# Side-chain replacements in a minibinder against an IDEAL domain-containing protein

A glycine on an exposed strand lay at the centre of the target site, on an IDEAL domain-containing protein from Eubacteriales. The binder was a 94-residue miniprotein. All structures and outcomes here are model predictions and have not been checked by experiment.

Target sequence: MNILDNAYGDTIEARLRYIGATDIKKIHGILYFIEFEIDDNLKVSYTYNINSKNKYYLQRIKPYPIPEGIFDKEYEIVSFIEKDIKKFMNAKKSNNFDLFLKITDELNTISFDIEELFLNYNIDKMDLDKLKFELDNILNLFERSKNRSPKIDILDK

Starting binder sequence: SLAEGYVRQLRAFLRLLEEALRDGSAVIGLLDIPIPASFSNDEVAEILEEAARVYEEVARHPRLGLAINVQIGDREPQWLSEDDLRELARRRRQ

This is the structural model for those sequences.
């Protein structure tokens, strides 16, 4: 629904002009949800917005969330999703895909638990230091595993 | 949950509005929120509750206005006030 056809928006504009506004910026946004069912047990889903400020925020939700992407062109959203889906279609062929998903679930839980721990409990520095040490060990494991493993080139252009 | 993505998008839209206020202009935000029929009642309620919180934050800015339009599944889109959003969310949780 556009703003020119919206009496509700006209009422807001009139109110702002009454209190002295002479220059009014209008920002319109639409939220989108899209889901791909790759098979009975794997769905990949996203939310994004399209807005008049050309700041498009993309968030994957399933199978696990990732840091939000910010784009300034609509085709970048499409390109990201296409590449992301190709990665999942390839990854699901692995006998290790279920284990991979369990690992991503544990990482997501750790992310929420760290916030809960720090914001809702009086945690001491020694416990935080131990947590940091274990996380550093995990990061080192990722690096060693990457160095030992063949790179998948189906996404290499 | 599926609602988490919408919640993040709602917060991102609020940031866009707040940034636009910085030059001293008045700002009107219009946000369309189509929610697929496949979302659960709790997911819909979570989205509606966050939209109501965005209205609450907008109310703190006298030069900022906001109108939110919600469409659940194939039903008619509706312009909803903060009170409408909270009432609809309450009904969805029951």
């Amino acid at each position: 629904m556009n703003i020119l056809d919206n009496a509700y928006g006209d009422t807001i504009e009139a109110r702002l002009r009454y209190i002295g506004a002479t220059d009014i910026k209008k920002i319109h946004g639409i939220l989108y949800f899209i889901e791909f069912e790759i098979d009975d047990n794997l769905k990949v889903s996203y939310t994004y917005n399209i807005n008049s400020k050309n700041k498009y925020y993309l968030q994957r939700i399933k199978p696990y969330p990732i840091p939000e992407g910010i784009f300034d062109k609509e085709y970048e959203i499409v390109s990201f999703i296409e590449k992301d889906i190709k990665k999942f279609m390839n990854a699901k062929k692995s006998n290790n895909f279920d284990l991979f998903l369990k690992i991503t679930d544990e990482l997501n839980t750790i992310s929420f638990d760290i916030e809960e721990l720090f914001l809702n409990y009086n945690i001491d520095k020694m416990d935080l230091d131990k947590l940091k040490f274990e996380l550093d060990n995990i990061l080192n494991l990722f690096e060693r595993s990457k160095n030992r493993s063949p790179k998948i080139d189906i996404l290499d252009k | 949950s599926l609602a988490e993505g919408y919640v993040r998008q709602l917060r991102a839209f609020l940031r866009l509005l707040e940034e636009a206020l910085r030059d001293g202009s008045a700002v009107i935000g219009l946000l369309d929120i189509p929610i697929p029929a496949s979302f659960s009642n709790d997911e819909v309620a979570e989205i509606l509750e966050e939209a109501a919180r965005v209205y609450e934050e907008v109310a703190r800015h006298p030069r900022l206005g906001l109108a939110i339009n919600v469409q659940i599944g194939d039903r008619e889109p509706q312009w909803l006030s903060e009170d409408d959003l909270r009432e609809l969310a309450r009904r969805r949780r029951q």

The binder's first strand paired backbone to backbone with the target stretch from Asp23 to Leu31, which includes that glycine, Gly29. Its first helix lay across the adjoining sheet, where binder Gln9 formed hydrogen bonds to target Thr47, Asn49 and Tyr57. In each round, a script made replacements in the best design so far, and the variant was compared with that design.

Round 1. A67I+S81V was expected to make little difference and was not kept. Ile67, on the binder's second strand, rested against target Gly9 and Ile12, and loop residue Val81 met target Tyr8. The original alanine and serine had only grazed this target helix, but the closer nonpolar contact brought no evident benefit.

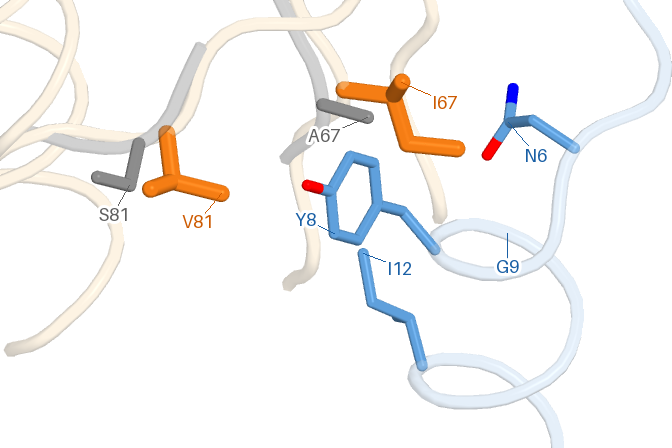
A67I+S81V beside target Tyr8, Gly9 and Ile12, with old side chains in gray, new ones in orange and target residues in blue. Dashes in these pictures mark polar contacts in a single prediction; the text follows the consensus of the predictions, so the two can differ.

Round 2. Y6L+L10T+F13Y+V27M was expected to hurt. In the binder's first helix, Leu6 kept target Phe33 but lost Leu31 and Thr47, while Tyr13 traded packing against target Ile27, His28 and Gly29 for a hydrogen bond to the Ile27 backbone. Thr10 made no lasting contact. Strand residue Met27 reached further, to target Lys25 and Lys26, but this may not have offset the thinner packing under the helix.

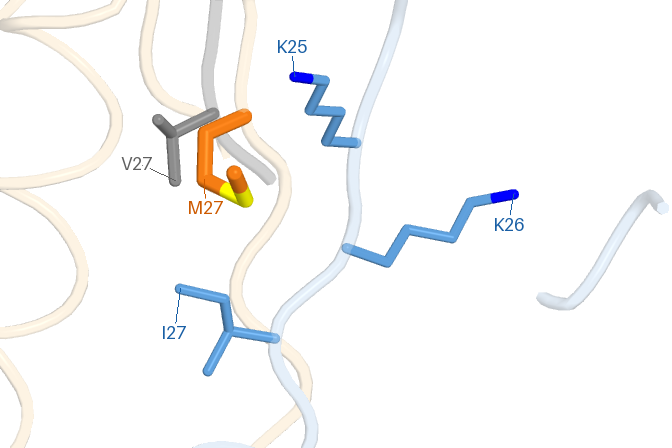
V27M beside target Lys25, Lys26 and Ile27.

Round 3. G5W+F13L+P34G+A67F was expected to hurt severely. The variant could not be placed reliably on the target, so its contacts were unknown. Binder Gly5 had lain close enough to form a backbone hydrogen bond with target Thr47, and tryptophan may not have fitted there. The loss of Phe13's ring or of Pro34's contact with target Leu31 could also have contributed.

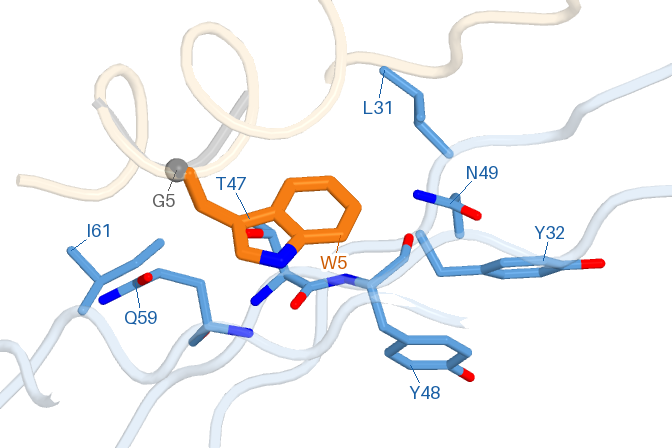
G5W near target Thr47, Gln59 and Ile61, with the variant laid onto the earlier design's pose.

Round 4. A large setback was expected from S1R+L16F. Binder residue 1 stayed at the fringe, near target Ile61. In the helix, Phe16 kept target Lys53 and gained Ile27, but lost leucine's contacts with Asn51 and Lys55. Binder Gly5 and Gln9 also lost their hydrogen bonds to target Thr47 and Asn49, respectively, suggesting that the rigid ring may have unsettled the helix.

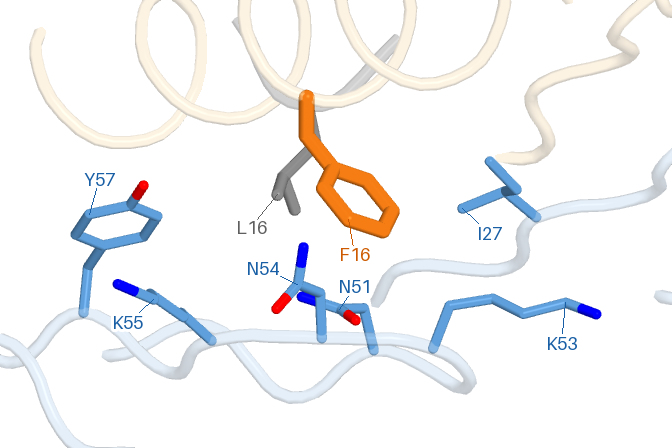
L16F among target Ile27, Asn51, Lys53 and Lys55.

Round 5. R8Y+E19W, both in the binder's first helix, was expected to hurt. Tyr8 preserved arginine's contact with target Gln59 and added a hydrogen bond to Glu68. Trp19, however, gave up glutamate's salt bridge with target Lys55 and found no partner. The lost charge pair was a plausible cause, although it was not tested alone.

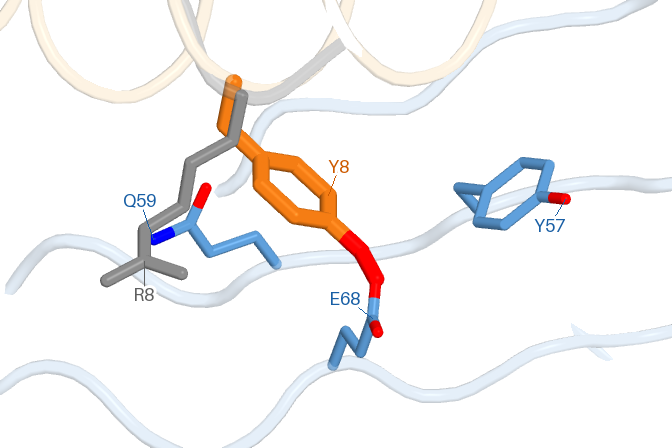
R8Y beside target Tyr57, Gln59 and Glu68.

Round 6. L2I+A12F was expected to help, and the variant became the best design so far. Binder Ala12 had touched only target Tyr57, whereas Phe12 also reached Asn49, Lys55 and Ile70. Ile2 kept target Phe33 but lost Lys62, and binder Gln9 gained hydrogen bonds to target Thr47 and Gln59. The ring probably filled space that alanine had left empty, though the two replacements were not separated.

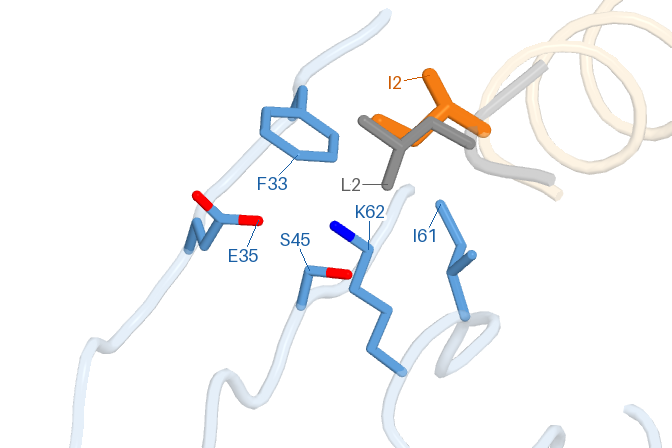
L2I near target Phe33, Ile61 and Lys62.

Round 7. F12A+F39S was expected to hurt. Binder residue 12 again touched only target Tyr57, and Gln9 lost its newly gained hydrogen bonds. In a binder loop, Ser39 no longer reached target Phe33 as phenylalanine had. The result was consistent with a useful ring at position 12, but either loss could have mattered.

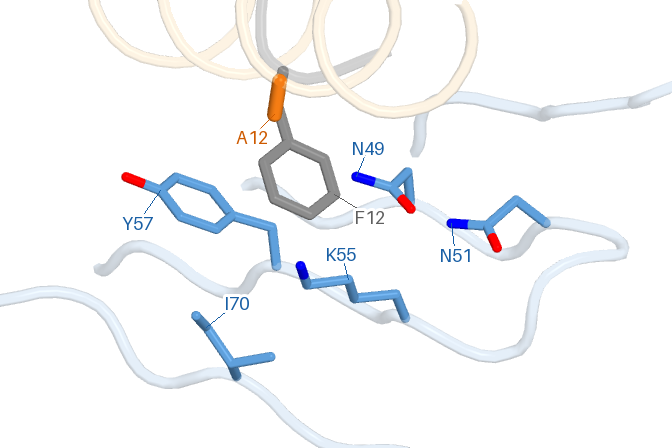
F12A facing target Asn49, Lys55, Tyr57 and Ile70.

Round 8. No appreciable change was expected from I33Y+W79M, which was not carried forward. Tyr33, on the binder's first strand, lay against target Leu31 just as isoleucine had. Loop residue Met79 exchanged tryptophan's contacts with target Ile3 and Asn6 for Leu4 and Tyr8. Both positions seemed to tolerate another bulky, largely nonpolar side chain.

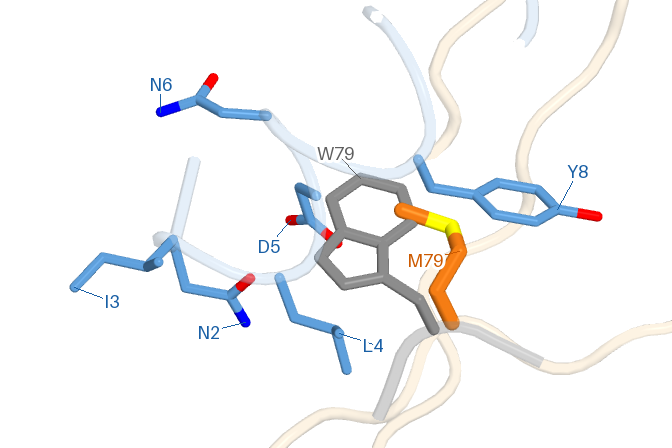
W79M near target Ile3, Leu4, Asn6 and Tyr8.

Round 9. L10K+F12T+D23M+I28L was expected to hurt badly. Binder Lys10 lost leucine's contact with target Leu31, Thr12 reached only Tyr57, and Met23 gave up the salt bridge with Lys25. Strand residue Leu28 kept its backbone pairing and touched target Ile12 and Lys26, but no longer Glu13, Leu16 or Ile24. Binder Glu19 also lost its salt bridge. The damage could not be traced to any one replacement.

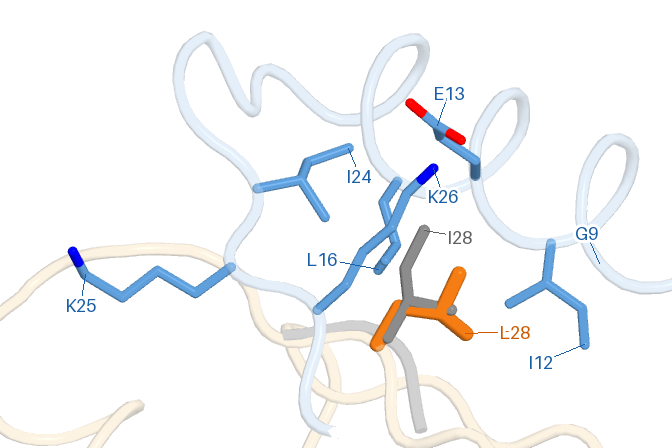
I28L among target Ile12, Glu13, Leu16, Ile24 and Lys26.

Round 10. G5Q+L17Y+S25L+I28Q was also expected to hurt. In the binder helix, Gln5 gained a hydrogen bond to target Gln59, and Tyr17 kept leucine's contact with Ile27. Loop residue Leu25 lost serine's hydrogen bond to target Asp23. Gln28 bonded to the backbone of target Gly9 but withdrew from Glu13, Leu16 and Ile24, so a polar amide seemed a poor match for this largely nonpolar pocket.

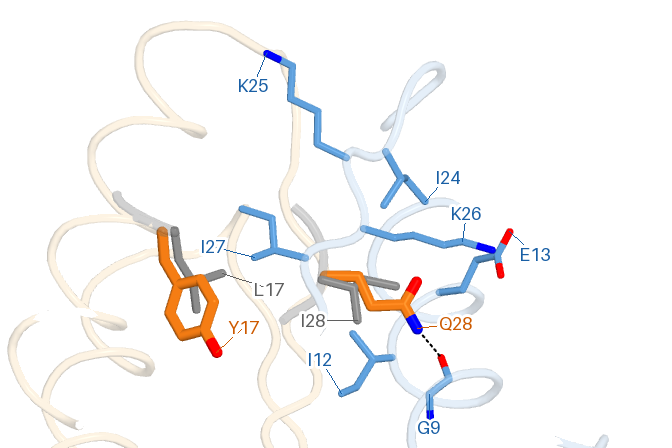
I28Q and L17Y near target Gly9, Ile12, Ile24 and Ile27.

Round 11. F13H+D32A+Y55F+L80E was expected to be roughly neutral and was not adopted. Binder His13 only brushed the target strand that phenylalanine had covered. Ala32 lost target Ile3 but kept Ile30 and the backbone pairing, which needs no particular side chain. Binder residues 55 and 80 lost only faint contacts with target Tyr8. The contacts did not explain why looser packing at position 13 was tolerated.

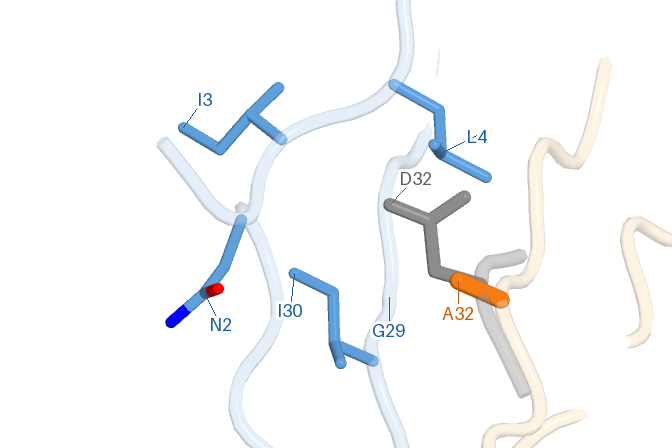
D32A near target Ile3, Gly29 and Ile30.

Round 12. Y6R+I28Q was expected to hurt. Binder Arg6 kept target Phe33 but lost Thr47, and nearby Gln9 lost hydrogen bonds to target Thr47 and Asn49. Gln28 again bonded to the backbone of target Gly9 while giving up Glu13, Leu16 and Ile24. Both positions had now appeared repeatedly in poorer variants, which pointed to the value of their original side chains without isolating either.

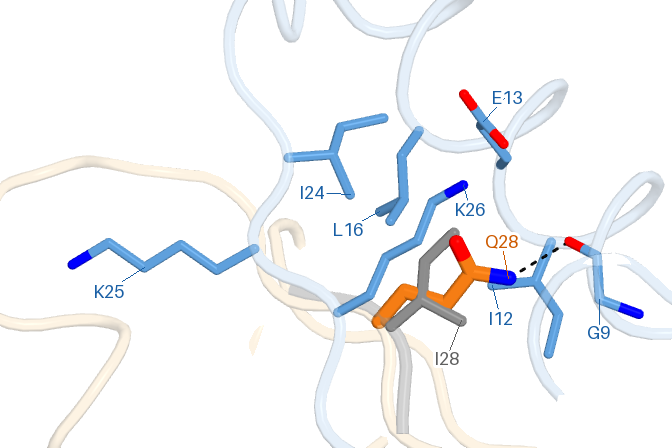
I28Q near target Gly9, Ile12, Leu16 and Ile24.

Round 13. F12Y+L30I+D32L+R63F was expected to help and gave a new best design so far. Binder Tyr12 stayed against target Lys55 and Tyr57, losing Asn49 and Ile70 but adding a hydrogen bond to the Lys55 backbone. Loop residue Phe63 settled on target Ile19 and Ala21, a nonpolar patch that arginine had hardly engaged. Ile30 and Leu32 preserved the strand pairing while losing contacts near the target's N terminus. The new hydrogen bond and nonpolar contact were plausible sources of the gain, but the credit could not be divided.

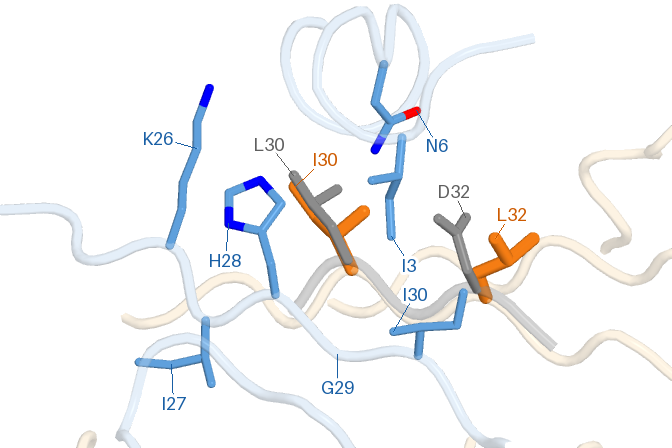
L30I+D32L along target Ile27, His28, Gly29 and Ile30.

Round 14. Q9G+I30L+F63Y+L66F was expected to hurt. Removing the binder's Gln9 side chain erased its hydrogen bonds to target Asn49 and Gln59 and to the backbones of Thr47 and Tyr57. Leu30 made the same contacts as isoleucine, Tyr63 added a hydrogen bond to the backbone of target Ile19, and Phe66 remained peripheral. The lost glutamine network was the likeliest cause, and glycine may also have loosened the helix.

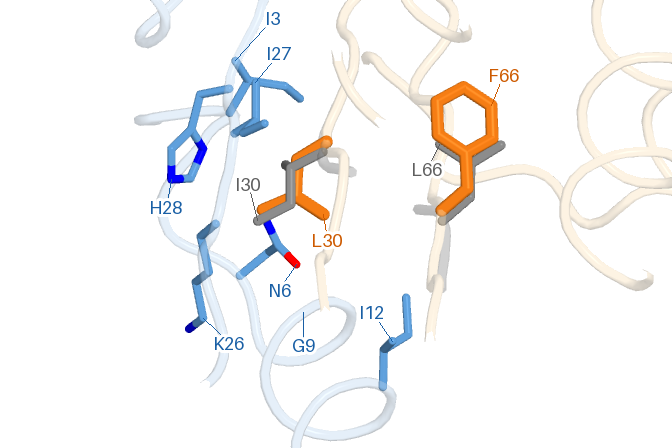
I30L and L66F near target Ile12, Ile27 and His28.

Round 15. G5A+I30E+L32D+N69R was expected to leave binding about the same and was not kept. Binder Ala5 touched target Ile61 and formed a backbone hydrogen bond with Gln59. Glu30 lost its packing against target His28, while Asp32 gained a hydrogen bond to that histidine, and both stayed paired with the target strand. Residue 69 made no steady contact before or after. Positions 30 and 32 apparently contributed mainly through their backbones.

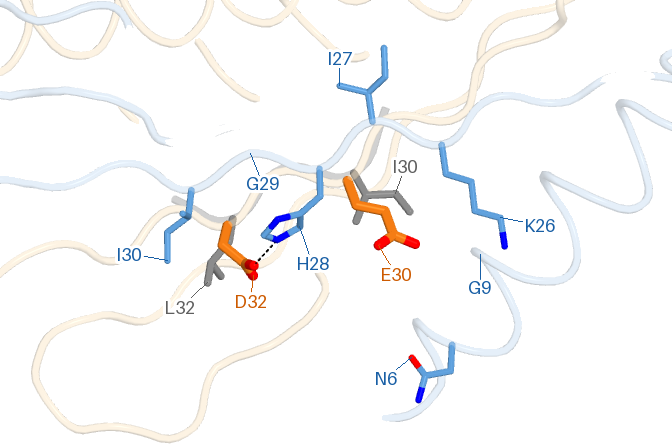
I30E+L32D along target Ile27, His28, Gly29 and Ile30.

The best design overall came from round 13 and carried L2I+A12Y+L30I+D32L+R63F relative to the start. It was predicted to be far better than the starting design, and its interface was modelled with confidence.

Final binder sequence: SIAEGYVRQLRYFLRLLEEALRDGSAVIGILLIPIPASFSNDEVAEILEEAARVYEEVARHPFLGLAINVQIGDREPQWLSEDDLRELARRRRQ

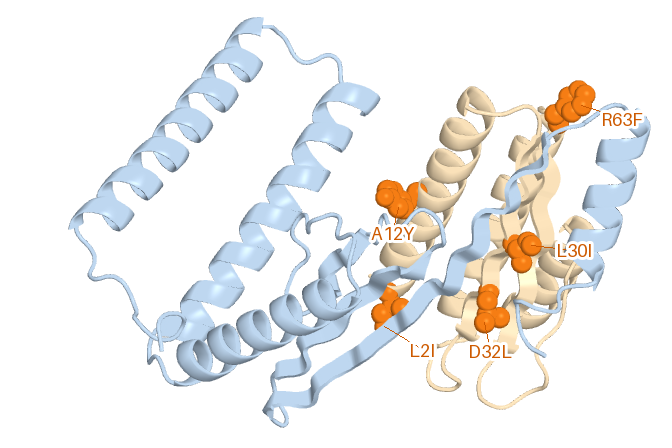
The final complex, with the target in pale blue, the binder in pale orange and the side chains that differ from the start as orange spheres.

The predictions favored a binder that paired a strand with target Asp23 to Leu31 and laid a helix across the neighboring sheet, although every preference was inferred from replacements made in groups. On the binder strand, position 28 appeared to need isoleucine to fill the pocket formed by target Ile12, Leu16 and Ile24, whereas positions 30 and 32 accepted nonpolar or acidic side chains. On the binder helix, the predictions favored Gln9 for its hydrogen bonds, an aromatic ring at position 12 against target Lys55 and Tyr57, and Tyr6 over target Phe33 and Thr47. They also supported keeping binder Leu16 and the salt bridge from Glu19 to target Lys55. In the binder loops, phenylalanine seemed to suit position 39, against target Phe33, and position 63, against target Ile19 and Ala21.

The changes to avoid, on the same predictions, were large side chains at binder position 5, glycine at 9, a return to small residues at 12, phenylalanine at 16, and leucine or glutamine at 28. Added hydrogen bonds did not rescue variants that had given up these central contacts.